# Reshaping a minibinder against Arp2/3 complex subunit 3

The target is actin-related protein 2/3 complex subunit 3: MVYHCSISVDASTKLACGAAVLPLKTQTAGPAPHVFEGQDVVDEAIYLFRSNVLFRKYDVKGPGDRTLIYLTLYINACLKATEDAKTKDQAKKILDALAQENFKIPGDVGFALGGFMAAPKTGAEGELFRGYMKQCREEVSIRILDFCFKKDGTPDKYWYAFAKKTFMNKNLS

The starting minibinder has 70 residues: NIESLRKKLDRLMERLYELIIEADEIEESILKEIERMLSAVEKENLSEKDIEKLISRFEKVIEAIEKMMQ

Here is the predicted structure of the unmutated complex.
């Protein structure tokens, strides 16, 4: 039993490769609609991560779930990339770099979620997906640090226990 | 009957997922047991005895986590 995206998708919500372009609390330029307060999909993905990462199968119920699945894999990659970091500052540098890396999109050879997301129909749809997921990746990389590191700057053992888990036997990288 | 056992197992699984999110810490040995239990639930053609054993395993893990949180 998996947790599904709780953020509403309506007729005005843009889709990219079947994934919902949901509002973000972000200052990064890009296609996401802005939201200033409350929970966004990045907050939800982080909140649900420790439970959802344990599933080997995910029954997608809508385009919000596709966005949530992508972010769950990215959170998993963040934990794996920083599991040897001794301090929050070391982890921040690693995650800043990870957020800026070029990444595969649906349709690319080796894209991890090919069974869950469709290849873009146009170059514009591909760039919409890339731009949106770049915004999401940057926000995850910032926000996850407050969960995987304690207030004293040392790693949280409980969060990092999930670094060794592999969501649906898939890795983004 | 098998339907009632299956519903009980589903409720225990839902409770376990809530505890994973609420807990400040779960020992790695318990997390490994959780993974093994979830894998076992995914197997096809589980008998009533198989489901009863799984229910017992889930109940023990849930109790252990709840005591740690008190």
């Amino acid at each position: 039993m998996v947790y599904h995206c709780s953020i509403s998708v309506d007729a005005s919500t843009k889709l990219a490769c079947g994934a919902a372009v949901l509002p973000l609390k972000t200052q990064t330029a890009g296609p996401a609609p802005h939201v200033f307060e409350g929970q966004d999909v990045v907050d939800e993905a982080i909140y649900l991560f420790r439970s959802n990462v344990l599933f080997r199968k995910y029954d997608v119920k809508g385009p919000g779930d596709r966005t949530l699945i992508y972010l769950t894999l990215y959170i998993n990659a963040c934990l794996k990339a920083t599991e040897d970091a001794k301090t929050k500052d070391q982890a921040k540098k690693i995650l800043d770099a990870l957020a800026q890396e070029n990444f595969k999109i649906p349709g690319d050879v080796g894209f991890a979620l090919g069974g869950f997301m469709a290849a873009p129909k146009t170059g514009a749809e591909g760039e919409l997906f890339r731009g949106y997921m770049k915004q999401c990746r940057e926000e995850v990389s910032i926000r996850i640090l407050d969960f995987c590191f304690k207030k004293d700057g040392t790693p949280d053992k409980y969060w990092y226990a999930f670094a060794k888990k592999t969501f649906m036997n898939k890795n983004l990288s | 009957n098998i339907e009632s056992l299956r519903k009980k197992l589903d409720r225990l699984m839902e409770r376990l997922y809530e505890l994973i999110i609420e807990a400040d810490e779960i020992e790695e040995s318990i997390l490994k047991e959780i993974e093994r239990m979830l894998s076992a639930v995914e197997k096809e053609n589980l008998s009533e005895k198989d489901i009863e054993k799984l229910i017992s395993r889930f109940e023990k893990v849930i109790e252990a986590i709840e005591k740690m949180m008190q």

The target site combines a helical stretch bearing Tyr47, Arg50, Ser51 and Leu54 with another bearing Tyr158 and Phe162. Loops contribute Met1, Tyr3, Phe55 and the basic Arg56, Lys57 and Lys165. The binder presents Glu14, Tyr17, Ile20 and Ile21 from helix 1, Ile26 from the connecting loop, and Leu31, Glu35, Leu38 and Ser39 from helix 2.

All structures and binding effects here are computed rather than measured, so they may be mistaken. Each design is built on the running best and compared with it.

## 1. I20V and D24E

From what the model says, I20V with D24E likely diminishes binding greatly. The binder's Ile20 rests against target Arg50 and Phe162, while loop residue Asp24 only grazes target Tyr158. The variant cannot be placed reliably, and neither swap can be blamed alone. The start remains the running best.

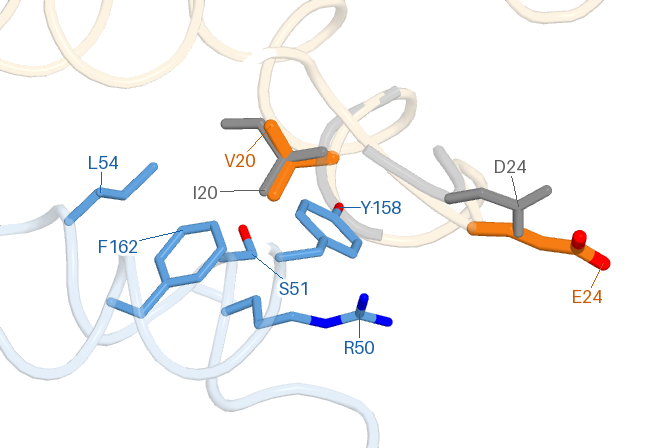
I20V and D24E, with old side chains gray, new ones orange, and target residues including Arg50, Tyr158 and Phe162 blue. In every panel, a dashed line is a polar contact in that particular model; the discussion ignores those that don't recur across predictions.

## 2. E25Y and E35N

With E25Y and E35N, predicted binding goes down. Glu25 in the binder's loop hardly reaches target Tyr158, but Glu35 on helix 2 forms a salt bridge with target Lys165. Losing that charge pair is a plausible cause, though the swaps come together and yield no dependable pose. Both are dropped.

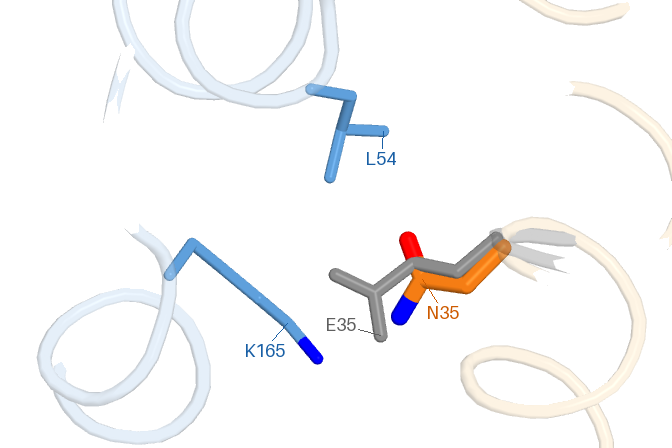
E35N overlaid on the earlier pose, near target Leu54 and Lys165.

## 3. S39Y

Against the target, S39Y makes for a worse predicted binder. Ser39 on helix 2 hydrogen-bonds to target Arg56. Tyrosine carries its hydroxyl much farther out and may not fit there, although the variant's placement is too uncertain to tell. Serine stays.

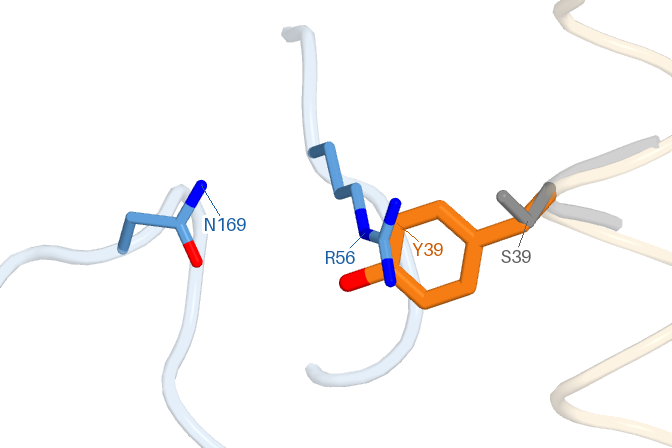
S39Y overlaid on the earlier pose, near target Arg56 and Asn169.

## 4. D24I

The D24I variant's engagement with the target likely fades. The binder's Asp24 only brushes target Tyr158, and no trustworthy pose emerges, so contacts do not explain the loss. A branched hydrophobic residue might disturb the loop's turn. The swap is discarded.

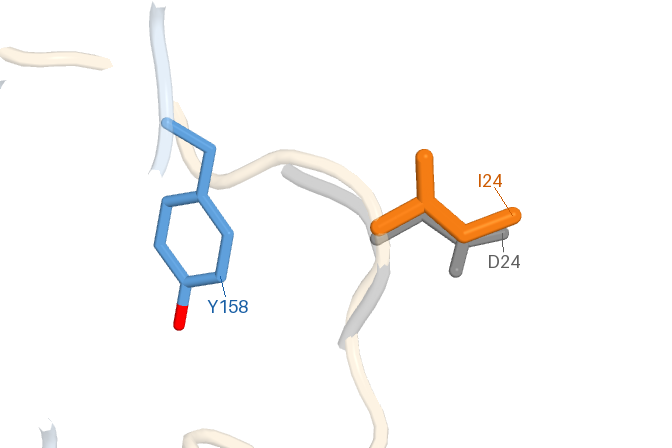
D24I beside target Tyr158.

## 5. E35K

The short version for E35K: likely much worse binding. The binder's acidic partner for target Lys165 becomes a positive charge. There is no reliable new pose, but a lost salt bridge plus repulsion would fit both this result and the milder loss in the design containing Asn35. Glutamate stays.

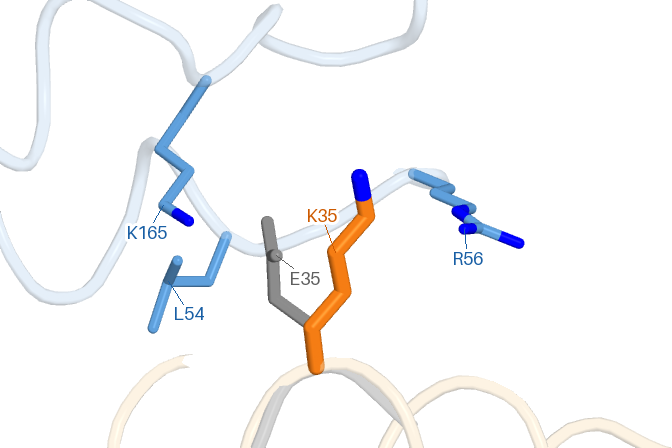
E35K overlaid on the earlier pose, near target Leu54, Arg56 and Lys165.

## 6. I20T and E42A

According to the model, I20T with E42A likely diminishes binding sharply. Threonine puts a smaller, polar group where the binder's Ile20 meets target Arg50 and Phe162, and alanine removes a helix 2 acid that skims target Arg56. Either could matter, and the variant's position is unresolved. Neither is kept.

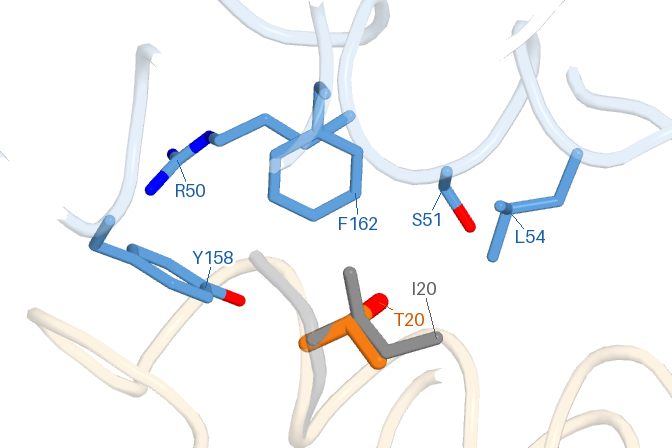
I20T overlaid on the earlier pose, near target Arg50, Tyr158 and Phe162.

## 7. K32D

What happens to predicted binding with K32D is that it goes up. Lys32 on helix 2 has no lasting target contact, whereas aspartate forms a salt bridge with target Lys165. Better charge matching apparently outweighs the loss of packing between binder Glu14 and target Met1. This becomes the running best.

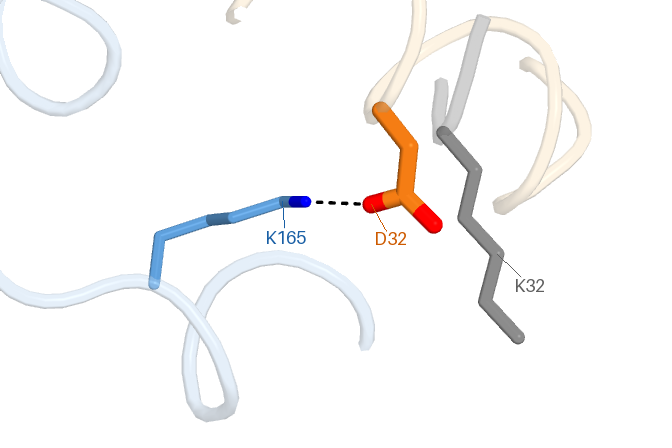
K32D beside target Lys165.

## 8. Y17L and S39N

Together, Y17L and S39N make for a far better binder in the prediction. On helix 1, Tyr17 lies against target Met1, Tyr3 and Phe55 and hydrogen-bonds to the Met1 backbone. Leucine gives up Met1 and nestles among target Tyr3, Ser51 and Phe55, keeping its own backbone bond to Ser51, while binder Ile21 gains contact with Tyr3.

On helix 2, Asn39 leans on target Arg56, which Ser39 only grazes in the running best. A snugger fit at either position could explain the gain, and both swaps carry forward.

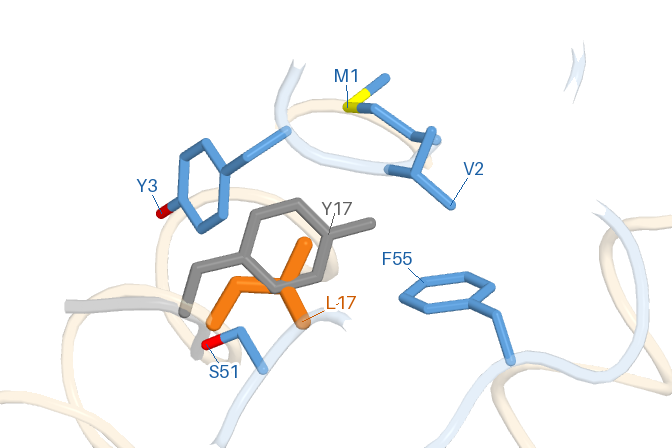
Y17L among target Met1, Tyr3, Ser51 and Phe55.

## 9. M13Y and I20Q

With M13Y and I20Q, engagement likely fades severely. On helix 1, Met13 contacts target Met1, and Ile20 covers target Arg50 and Phe162. Polar glutamine may suit that patch poorly, as threonine may, but there is no credible pose and the bulkier Tyr13 could contribute. Both are dropped.

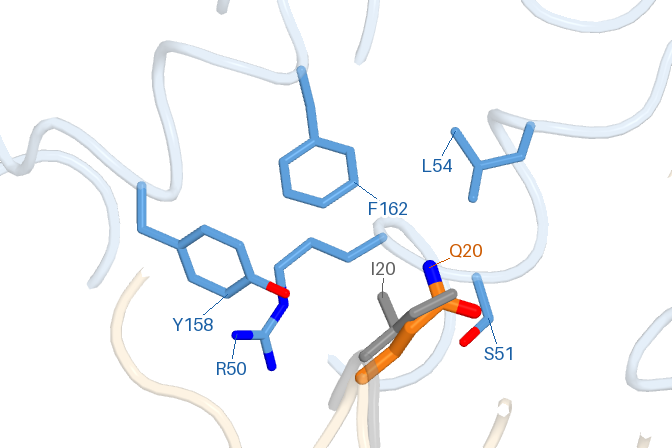
I20Q overlaid on the earlier pose, near target Arg50, Tyr158 and Phe162.

## 10. L17Y and I21S

The short version for L17Y with I21S: likely far worse binding. The binder's Tyr17 recovers its hydrogen bond to the target's Met1 backbone, but Ser21 keeps target Tyr47 while losing Tyr3, and binder Ile20 loses target Phe162. The restored bond seems a poor trade for that hydrophobic packing. Leu17 and Ile21 stay.

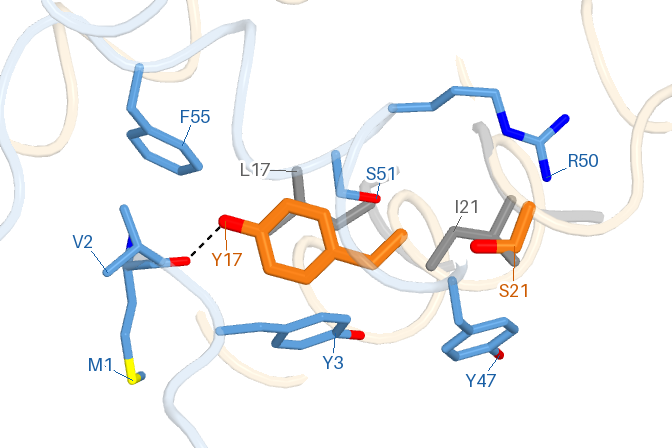
L17Y and I21S among target Met1, Tyr3, Tyr47 and Phe55.

## 11. D10E and D24Y

From what the model says, D10E with D24Y likely has little effect on binding. Either acid at position 10 of helix 1 touches target Met1, and the loop's Tyr24 makes no more of target Tyr158 than aspartate does. The running best stands.

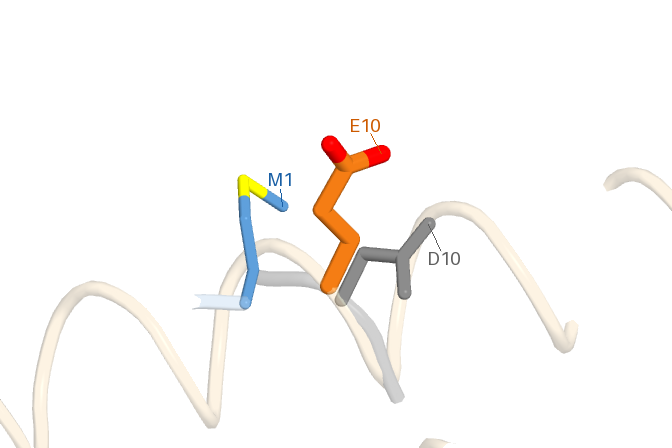
D10E beside target Met1.

## 12. E14R

With E14R, predicted binding stays about where it is. Glu14 on helix 1 skims target Met1 and Tyr3, while arginine settles against Met1. Tolerance of a charge reversal suggests that this position contributes little. The swap is not kept.

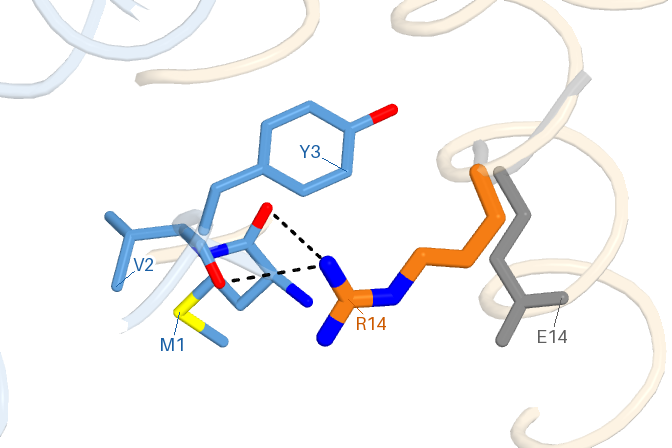
E14R near target Met1, Val2 and Tyr3.

## 13. I21M and D24P

I21M and D24P make for an essentially unchanged binder, as modelled. Binder Met21 retains target Tyr3 and Tyr47 and also reaches Leu48 and Ser51, while the loop's Pro24 remains marginal to target Tyr158. The wider contact brings no evident net benefit, and neither swap carries forward.

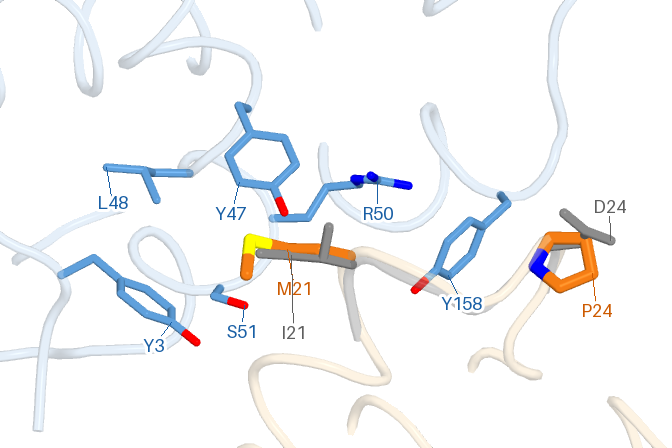
I21M and D24P with target Tyr3, Tyr47, Leu48, Ser51 and Tyr158.

## 14. D24K and L38V

With D24K and L38V, engagement with the target likely intensifies. Local contacts hardly change: binder Lys24 still grazes target Tyr158, and Val38 on helix 2 meets target Leu54 and Phe55 as leucine does.

Elsewhere, binder Leu31 gains target Tyr158, and binder Glu42 gains target Phe55 and a hydrogen bond to the Arg56 backbone, while binder Met13 leaves target Met1. Perhaps the shorter valine lets helix 2 settle closer, but its effect is not isolated. The pair joins the running best.

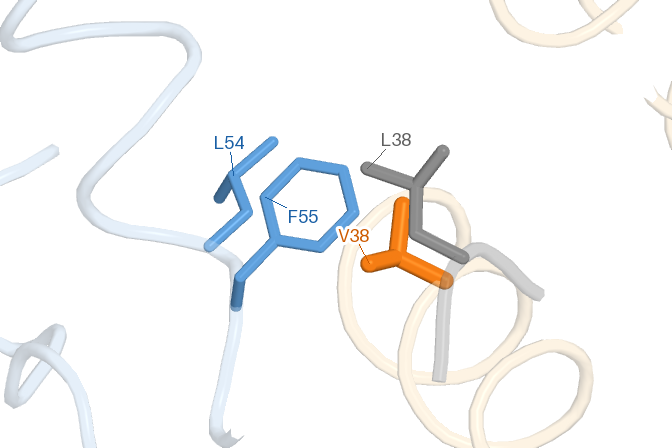
L38V against target Leu54 and Phe55.

## 15. E18M and I21S

In short, E18M with I21S likely means worse binding. Position 18 on helix 1 scarcely reaches target Tyr3 either way. Binder Ser21 keeps the backbone hydrogen bond to target Arg50 but loses packing against Tyr3 and Tyr47. Both designs containing Ser21 fall back, suggesting that these rings need a larger hydrophobic partner. Neither swap is kept.

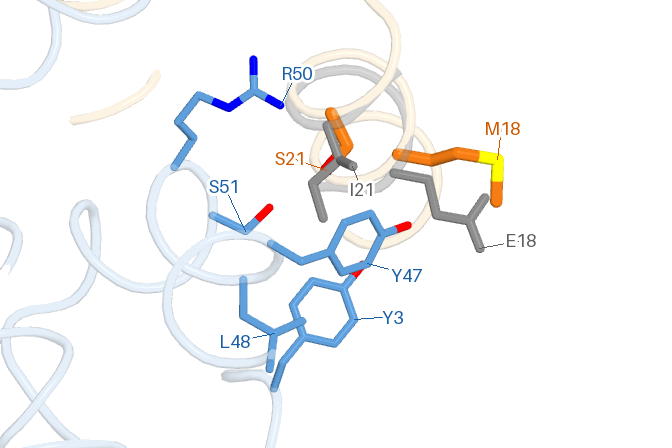
I21S and E18M near target Tyr3, Tyr47 and Arg50.

## 16. I20V

The model says I20V alone likely leaves binding much the same. Binder Val20 preserves packing with target Arg50 and Phe162 and the backbone bond to Tyr158, though binder Leu17 loses its bond to target Ser51. The large loss in design 1 may therefore reflect D24E or a less forgiving starting interface. Isoleucine stays.

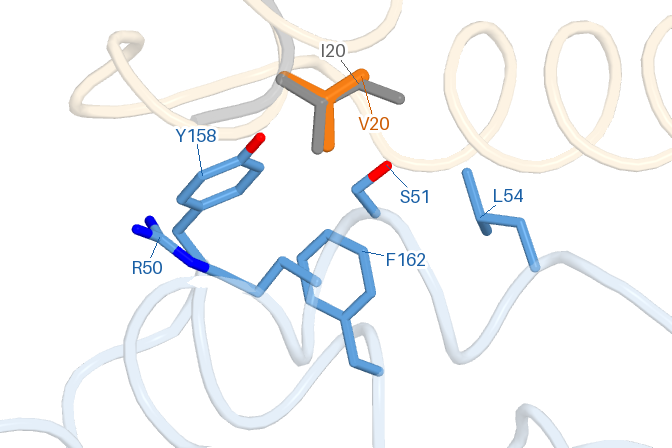
I20V among target Arg50, Tyr158 and Phe162.

## 17. E27P

What happens to predicted binding with E27P is that it stays put. Neither residue at this binder loop position holds a target contact, and the loop appears to accommodate proline. Binder Glu25 gains contact with target Tyr158 without clear benefit, and the swap is left out.

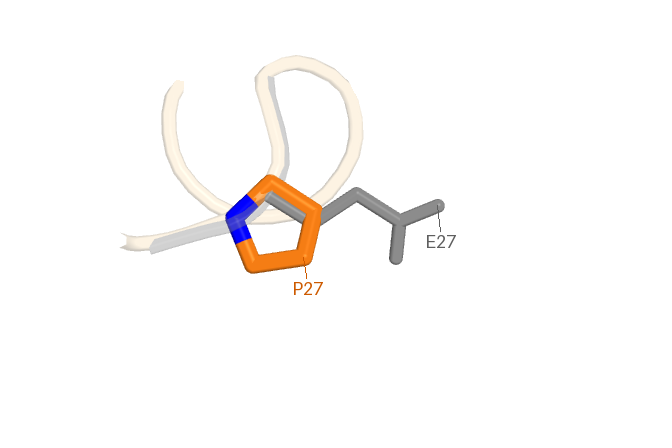
E27P, with no target residue near enough to draw.

## 18. E42Q

E42Q is expected to make for a roughly unchanged binder. Glu42 on helix 2 lies along target Phe55, Arg56 and Lys57, hydrogen-bonding to the backbone of the latter two. Glutamine keeps the Phe55 contact and a bond to the Lys57 backbone.

Binder Asn39 gains bonds to the target backbone at Leu54 and Arg56, and binder Glu35 reaches Leu54, while binder Leu31 loses target Tyr158. These shifts may cancel out. Glutamate stays.

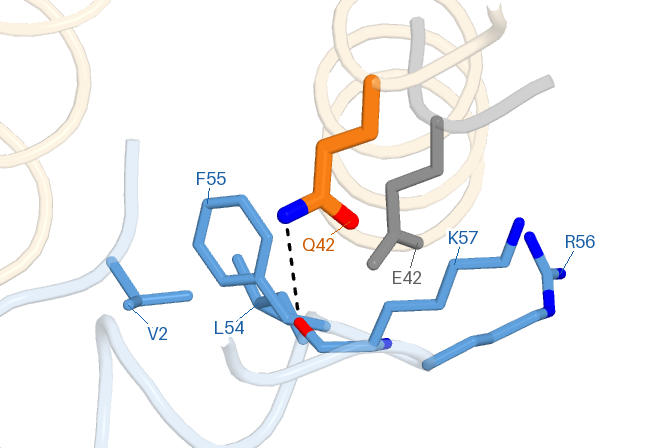
E42Q near target Leu54, Phe55, Arg56 and Lys57.

## What the target wants

Design 14 is the overall best, carrying Y17L, D24K, K32D, L38V and S39N. It has a confidently modelled interface and is predicted to bind far better than the start.

Its sequence is: NIESLRKKLDRLMERLLELIIEAKEIEESILDEIERMVNAVEKENLSEKDIEKLISRFEKVIEAIEKMMQ

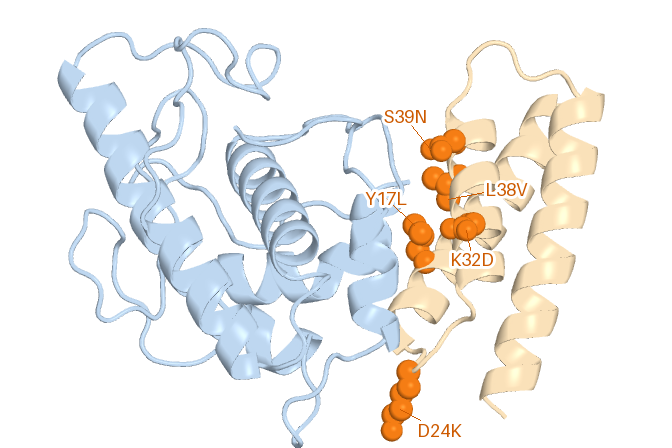
The final complex, with the target pale blue, the binder pale orange and side chains changed from the start as orange spheres.

The predictions favor an aliphatic face against the target's aromatic rings. On binder helix 1, Leu17 meets target Tyr3 and Phe55, Ile20 meets target Arg50 and Phe162, and Ile21 meets target Tyr3 and Tyr47. Valine at 20 and methionine at 21 are tolerated in later designs. Binder Ile26 and Leu31 extend this face to target Tyr158, and binder Val38 to target Leu54 and Phe55.

On helix 2, they favor acids at 32 and 35 facing target Lys165, a modest polar side chain at 39 beside target Arg56, and glutamate or glutamine at 42 to hydrogen-bond with the target's loop backbone.

They argue against lysine at binder positions 32 and 35, tyrosine at 39 and, on the evidence of paired swaps, polar residues at 20 or 21. Binder positions 10, 14 and 27 appear permissive. Position 24 accepts several residues in later designs, but isoleucine lowers predicted binding in the starting one, so a loop residue can matter with almost no target contact.